# Tuning a minibinder against a DUF3303 protein

The target is a DUF3303 domain-containing protein from a Dehalococcoidia bacterium, and the sequence here may be just one domain of it. The site combines a helical surface with neighbouring strands and offers both hydrophobic and charged side chains.

Target sequence: MRTLVTFSLGTEASNRALRDGSLPKLMEAFMRDYKPEAAYFFTSDSGERGGLFVVDLADPSVAVQVAEFFWLMAVDAHVTLRPAINLDDLRMGLERVLQ

Starting binder, 84 residues: SAIDIEKDAVDWIKLGDFLVAAFEKDGKYYVAVSDGKNIIQQLPMEKEEDGSYTAPFMIIVDGKFYAYEAILKDGKLEVELLAQ

Here is the predicted structure of the unmutated complex.
Amino acid sequence: MRTLVTFSLGTEASNRALRDGSLPKLMEAFMRDYKPEAAYFFTSDSGERGGLFVVDLADPSVAVQVAEFFWLMAVDAHVTLRPAINLDDLRMGLERVLQ
Amino acid sequence: SAIDIEKDAVDWIKLGDFLVAAFEKDGKYYVAVSDGKNIIQQLPMEKEEDGSYTAPFMIIVDGKFYAYEAILKDGKLEVELLAQ
């Protein structure tokens, strides 16, 4: 299932993870393991390092792996997972509603 | 709330296809990283005992993540690649 993963990382904790080299390695591991179809990085609404990935999760149990990846990084991460509805998904869903 | 890096920055530097800038707002210093069209990161800098300001940032080049230290000293911005 196509899933939107959004995250933010605590500034102090992620500063430490950048300076010791762990954060780039963790991000590369995520890209390698999940091969997201989209990745964007930006300052979160709270003014922290953040971003999003669009990933295809094989089943609901993979959502646990994704969430724990961010939490076990120990960088004060906040993560949200939600379905990523494209235009085709939206059209198909609306057609069913109108039936 | 739009920031023009080239107009409003204390100093800026080209880092590959990215622009890295230091700017001041309300008595605080920030680093901004731009891909040439959008500001993709904007984070507070920490003041050091020698009067310089520092913040780490990260860029992605060809699928690889590179961490740098932004250093603003005497109005001049430098970047240092962090050991991996």
């Amino acid at each position: 299932m196509r899933t939107l993963v959004t995250f933010s990382l605590g500034t102090e904790a992620s500063n430490r993870a950048l300076r010791d080299g762990s954060l780039p390695k963790l991000m590369e591991a995520f890209m390698r393991d999940y091969k997201p179809e989209a990745a964007y990085f930006f300052t979160s609404d709270s003014g922290e390092r953040g971003g999003l990935f669009v990933v295809d999760l094989a089943d609901p149990s993979v959502a646990v792996q994704v969430a724990e990846f961010f939490w076990l990084m120990a960088v004060d991460a906040h993560v949200t997972l939600r379905p990523a509805i494209n235009l085709d998904d939206l059209r198909m869903g609306l057609e069913r509603v109108l039936q | 709330s739009a920031i023009d890096i080239e107009k409003d920055a204390v100093d800026w530097i080209k880092l590959g296809d990215f622009l890295v800038a230091a700017f001041e707002k309300d008595g605080k210093y920030y680093v901004a990283v731009s891909d040439g069209k959008n500001i993709i990161q904007q984070l507070p800098m920490e003041k050091e005992e020698d009067g310089s300001y520092t913040a780490p940032f990260m860029i992605i080049v060809d699928g690889k993540f590179y961490a740098y230290e932004a250093i603003l000293k005497d109005g001049k911005l430098e970047v240092e690649l962090l050991a991996q």

At the start, binder residues P56, M58, I60 and F65 lie across a largely hydrophobic patch that includes the target's L18, P24, M27, M31 and F41. The binder's Q42 and L43 meet the target's strands, while its E46 and E69 form salt bridges with target R19.

All structures and binding effects described here come from computation, not experiment. Each trial mutates the best design so far, called the incumbent, and is compared with it.

## Trial 1: K64E+F65L

With K64E+F65L, predicted binding is weaker. Both positions are on binder strand 7, where K64 only grazes target E28, but F65 packs against target P24, M27, E28, M31 and F41 and makes a backbone hydrogen bond to E28. The variant has no reliable pose. Leucine may underfill the ring's space, or the new glutamate may repel target E28. The starting design remains the incumbent.

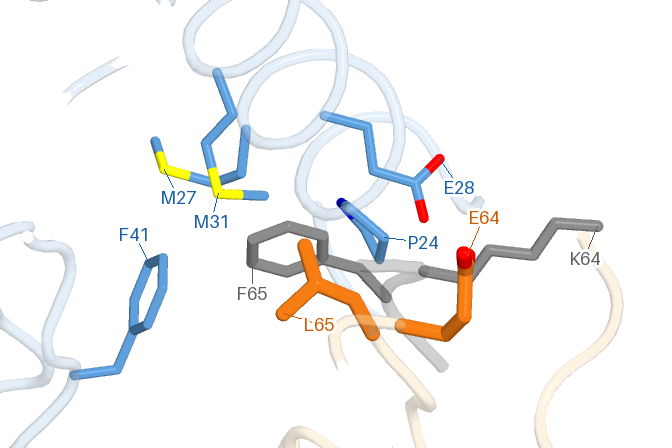
K64E+F65L near target P24, M27, E28, M31 and F41, with old side chains gray, new ones orange and target residues blue. These views use one predicted model apiece and draw its polar contacts as dashes; a bond that most other predictions lack is treated as absent in the text.

## Trial 2: P56Q

P56Q sends computed binding sharply down. The proline, on binder strand 6, rests against target N15, L18 and R19, and its backbone hydrogen-bonds to target R49. With glutamine, the binder cannot be placed confidently. A compact, rigid ring probably suits this spot better than a long polar chain, and P56 stays.

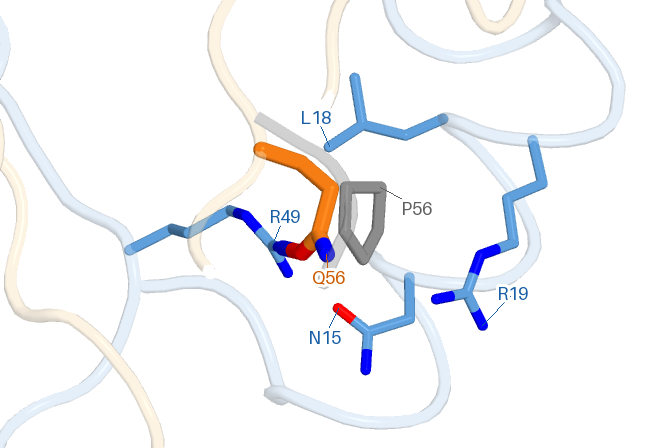
P56Q with target N15, L18, R19 and R49.

## Trial 3: L43R+M58F

L43R+M58F makes predicted binding much weaker. In the incumbent, L43 on strand 4 lies against target E48 and R49, and M58 on strand 6 against target L18 and P24. No dependable pose emerges for the variant. Arginine would put positive charge beside target R49, and phenylalanine may fit less readily than flexible methionine. Either could be responsible, and both are dropped.

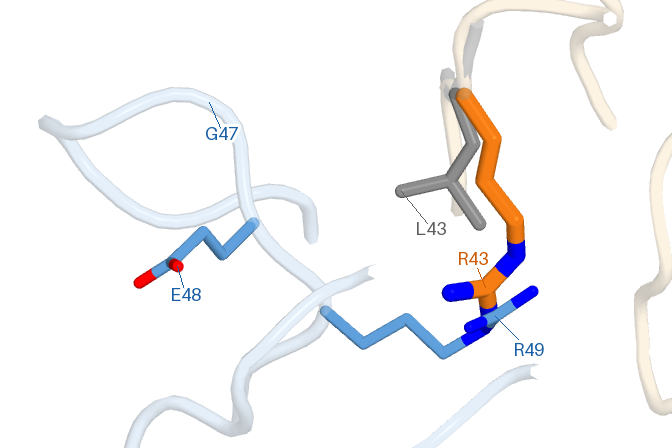
L43R near target G47, E48 and R49, with the variant laid onto the earlier design's pose.

## Trial 4: I40L+Q41E

Computed binding goes up with I40L+Q41E, both on binder strand 4. Leucine, like the isoleucine before it, only brushes target F41, F42 and T43. The visible change is next door: Q41 hardly reached target T43, whereas E41 packs against target R49 and forms a salt bridge with it. That charge pairing is a plausible source of the gain, though the mutations are not tested separately. This variant becomes the incumbent.

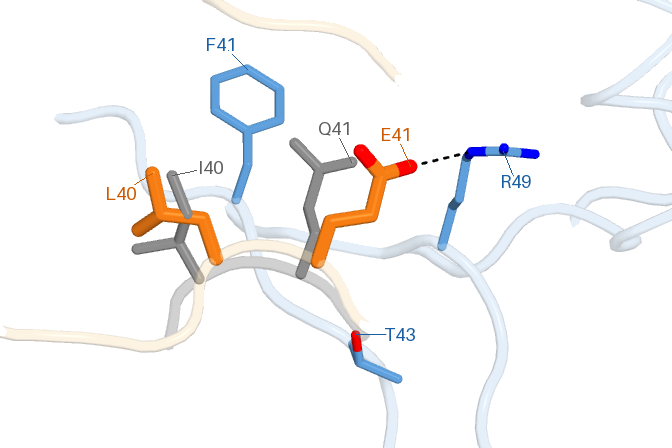
I40L+Q41E with target F41, T43 and R49.

## Trial 5: K7M

Predicted binding is stronger with K7M. The position lies in binder helix 1, and neither lysine nor methionine makes lasting contact with the target, so the contacts do not explain the gain. M7 is carried forward.

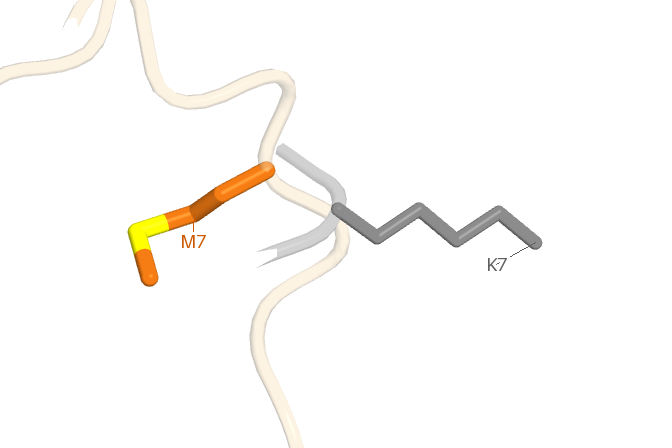
K7M, with the old binder laid onto the new pose and no target residue close enough to draw.

## Trial 6: E41D

After E41D, computed binding goes down. Aspartate keeps the salt bridge to target R49 but loses the packing that glutamate makes against it. The two acids differ by one methylene group, which suggests that reach and surface contact matter here as well as charge. The incumbent keeps E41.

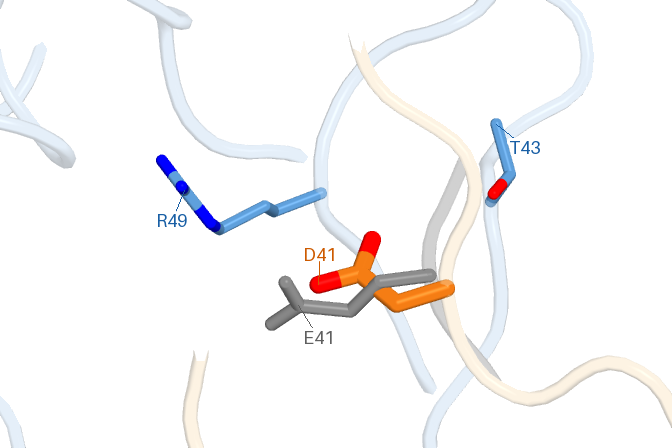
E41D with target T43 and R49.

## Trial 7: F57Y

F57Y leaves predicted binding far weaker. Either ring at this strand 6 position makes only marginal contact with target L18 and R49. The losses appear elsewhere: binder E41 stops packing against target R49, and binder L43 against target E48. The added hydroxyl may disturb how the binder presents strand 4. F57 is retained.

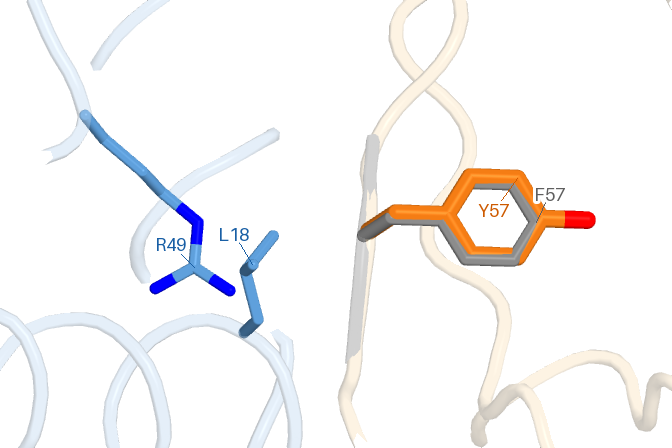
F57Y with target L18 and R49.

## Trial 8: A83N

Computed binding is about the same with A83N. In the loop near the binder's C terminus, alanine skims target G21, and asparagine skims both G21 and R19. Such glancing contacts seem to add little, and the incumbent stands.

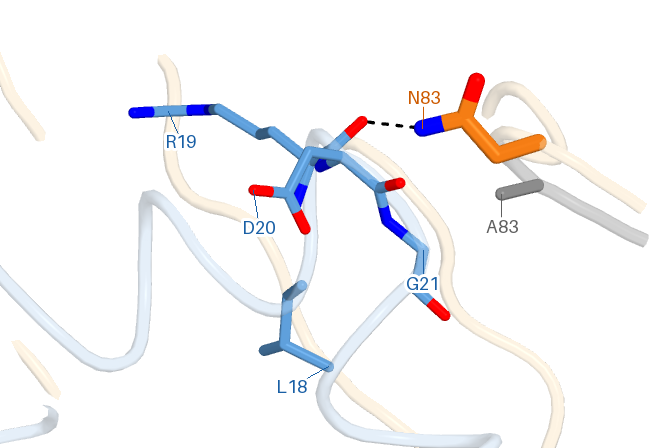
A83N with target L18, R19, D20 and G21.

## Trial 9: M58I+E69K

With M58I+E69K, computed binding goes down steeply. The incumbent's M58 packs against target L18 and P24, and its E69, on strand 7, pairs with target R19. The variant's placement is uncertain. Lysine would turn that attraction into repulsion, while branched isoleucine may not follow methionine's path across the patch. Their effects cannot be separated, and neither is kept.

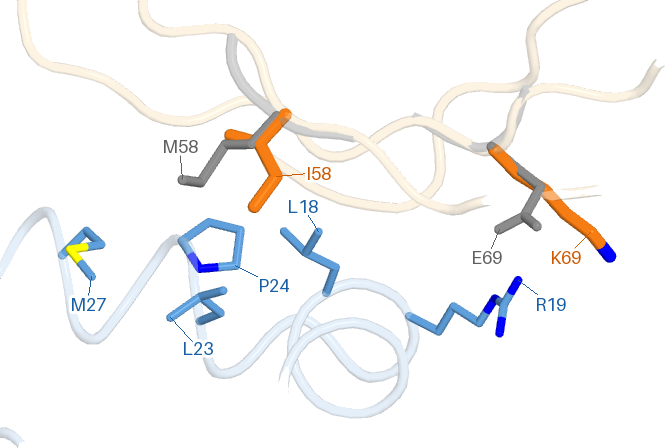
M58I+E69K near target L18, R19, L23, P24 and M27, with the variant laid onto the earlier design's pose.

## Trial 10: E69L+A83G

Predicted binding is much weaker for E69L+A83G. Leucine gives up the salt bridge and scarcely meets target R19, while glycine loses alanine's faint contact with target G21. Binder T54 gains a hydrogen bond to R19, apparently without making up the difference. Losing the acid is the likelier cause, consistent with trial 9, although glycine could also loosen the loop. The incumbent is unchanged.

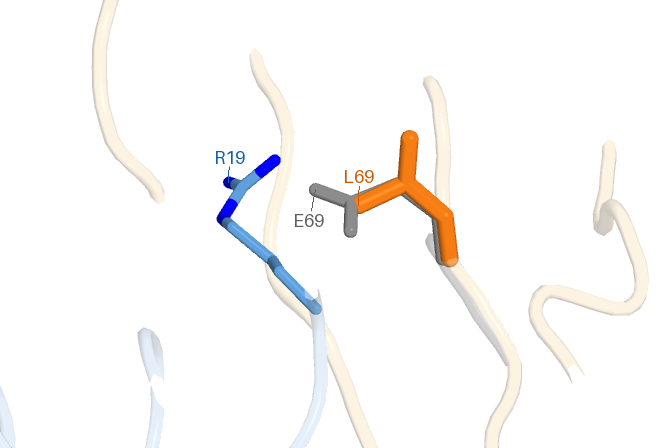
E69L with target R19.

## Trial 11: L40V+P56T

L40V+P56T brings computed binding a long way down. Beforehand, binder L40 lightly touches target F41, F42 and T43, and binder P56 nestles against target N15, L18 and R19. Afterwards there is no trustworthy pose. Since P56Q alone was also costly, removing proline is the main suspect, but valine may contribute. Both mutations are discarded.

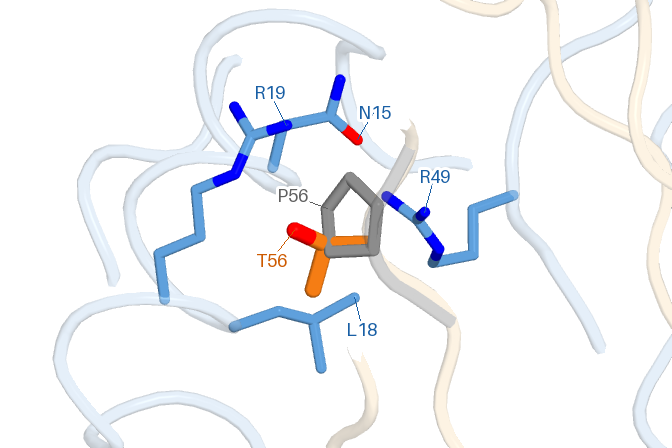
P56T near target N15, L18, R19 and R49, with the variant laid onto the earlier design's pose.

## Trial 12: T54W+A83H

For T54W+A83H, predicted binding is far weaker. Binder T54, on strand 6, only just reaches target R19, and binder A83 only just reaches target G21. With larger rings at both positions, no convincing pose is found. Tryptophan may crowd the surroundings of R19, though histidine cannot be cleared of blame. The incumbent holds.

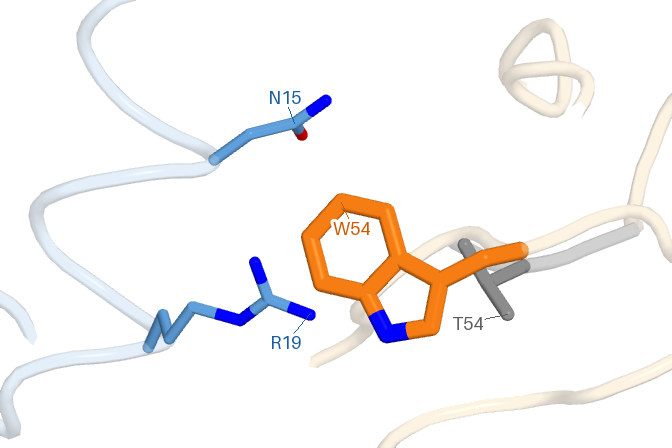
T54W with target N15 and R19.

## Trial 13: F18Y+V31A

F18Y+V31A makes predicted binding stronger. These positions, on binder strands 2 and 3, have no persistent target contact before or after. Elsewhere, however, binder L40 gains a backbone-to-backbone hydrogen bond with target F42, and binder M58 extends its packing to target M27. The mutations may let the binder's sheet settle more closely on the site. Neither can be credited alone, and the pair enters the new incumbent.

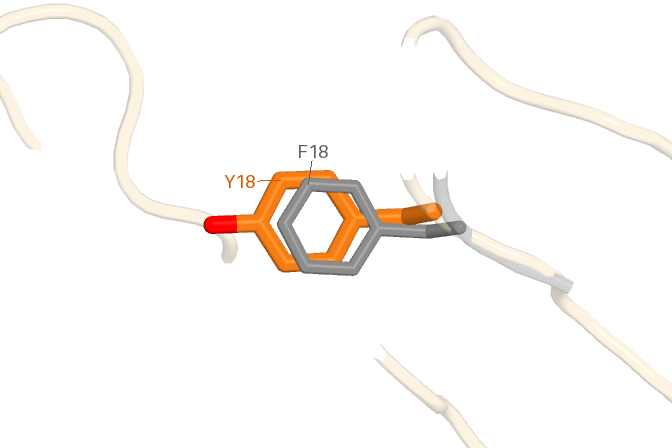
F18Y, with no target residue close enough to draw.

## Trial 14: I39W

Computed binding goes down heavily with I39W. Isoleucine, in the loop before binder strand 4, grazes target F41 and F42. Tryptophan makes no steady contact despite its size, and binder M58 loses its packing against target M27. The bulky ring may shift the binder's seating, and I39 stays.

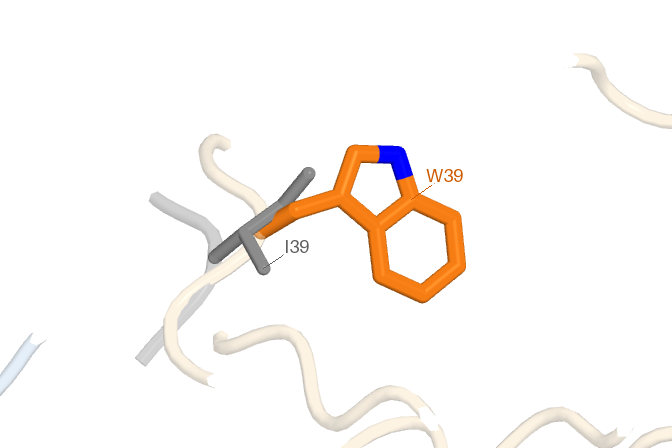
I39W, with no target residue close enough to draw.

## Trial 15: A2V

A2V leaves predicted binding essentially unchanged. Both alanine and valine, near the start of binder helix 1, lack any stable contact with the target, which fits the neutral result. The incumbent keeps A2.

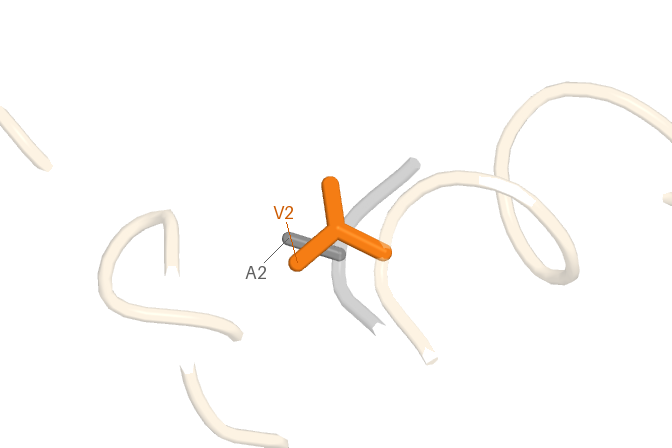
A2V, with no target residue close enough to draw.

## Trial 16: E46Q+K64F

Predicted binding is weaker with E46Q+K64F. On binder strand 5, glutamine reduces the salt bridge with target R19 to a hydrogen bond. F64 packs against target E28, which lysine merely grazed, but binder M58 no longer packs against target M27. The added packing seems not to offset these losses, though the share of each mutation is unknown. Neither is carried forward.

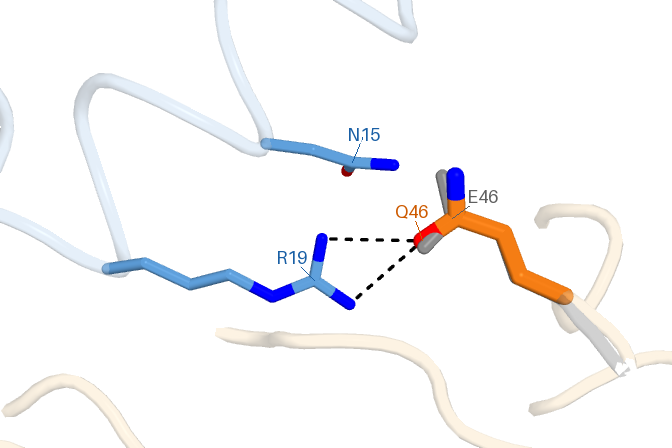
E46Q with target N15 and R19.

## Trial 17: K64L

With K64L, computed binding holds roughly level. Leucine touches target E28 as lightly as lysine does. The binder's positive charge here therefore seems to contribute little, despite the nearby acid. The incumbent remains, with K64.

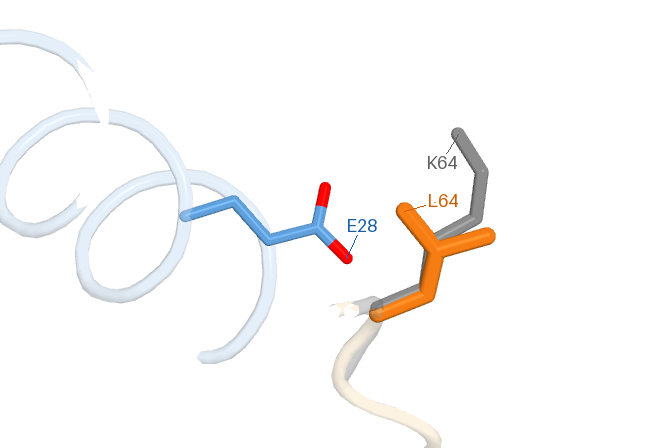
K64L with target E28.

## Trial 18: K14P

K14P takes computed binding down. Neither residue at this strand 1 position contacts the target steadily, yet the contacts gained in trial 13 disappear: binder L40 with target F42, and binder M58 with target M27. Proline lacks a backbone NH and often distorts strands, so it may alter the sheet behind the interface. K14 is retained.

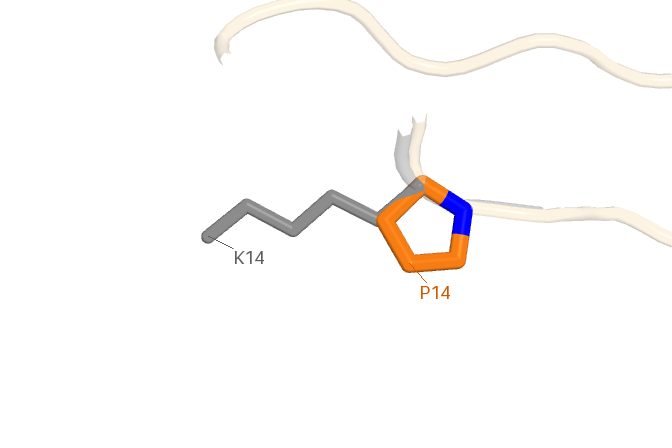
K14P, with no target residue close enough to draw.

## Trial 19: M58L+L82Q

Predicted binding becomes much weaker with M58L+L82Q. In the incumbent, M58 spans target L18, P24 and M27, and L82, in the C-terminal loop, leans on target R19. The variant cannot be positioned with confidence. Leucine may lack methionine's reach, and polar glutamine may cover the arginine's aliphatic stem less well. Both mutations are set aside.

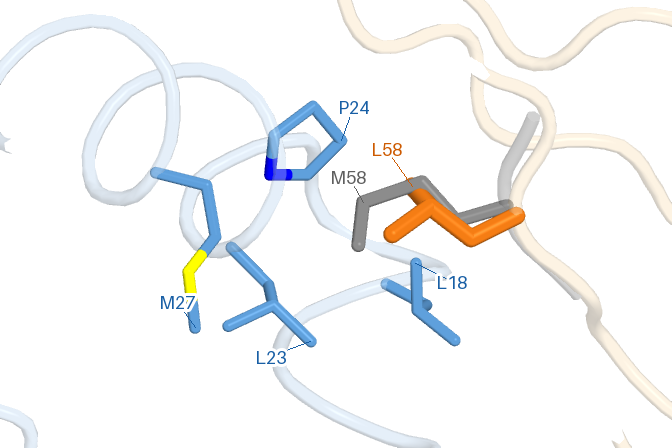
M58L with target L18, L23, P24 and M27.

## The resulting design

The best design is the incumbent from trial 13, which carries K7M+F18Y+V31A+I40L+Q41E. Its predicted binding is far stronger than the starting design's, and its modelled interface is confident.

Final sequence: SAIDIEMDAVDWIKLGDYLVAAFEKDGKYYAAVSDGKNILEQLPMEKEEDGSYTAPFMIIVDGKFYAYEAILKDGKLEVELLAQ

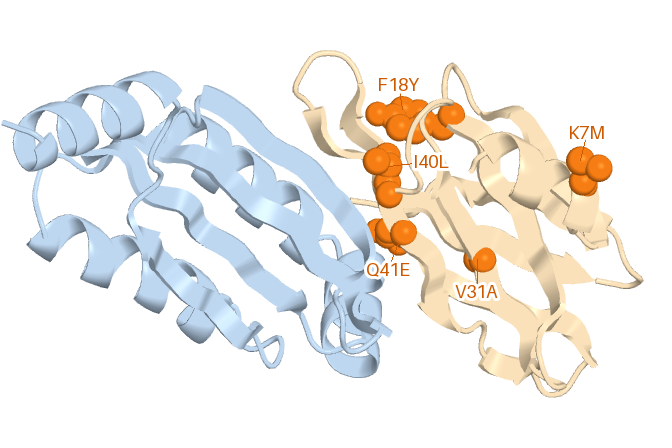
The whole final complex, with the target pale blue, the binder pale orange and side chains that differ from the start as orange spheres.

## What this target wants from a binder

The predictions favor nonpolar cover for the target's hydrophobic patch. Binder P56 and A67 meet target L18, M58 spans L18, P24 and M27, I60 meets F41, and F65 lies across P24, M27, E28, M31 and F41. Proline at binder position 56 has the most direct support. Flexible methionine at 58 and an aromatic ring at 65 also look preferable, although they were changed only alongside other residues.

The predictions also favor acids facing the target's arginines. Binder E46 and E69 pair with target R19, with binder L82 packed alongside. Binder E41 pairs with target R49, next to binder L43, and its extra length is preferred over aspartate. Backbone hydrogen bonds complete the fit, including those from binder L40 and Q42 to target F42 and T43.

The changes to avoid, by these computations, are neutralizing or reversing those acids, placing tyrosine at binder position 57 or tryptophan at 39, and introducing proline at 14. Binder positions 2, 64 and 83 each tolerate a substitution with no predicted gain. Positions away from the target still deserve attention, since the favored design includes M7 and the Y18 and A31 pair, none of which makes steady contact with it.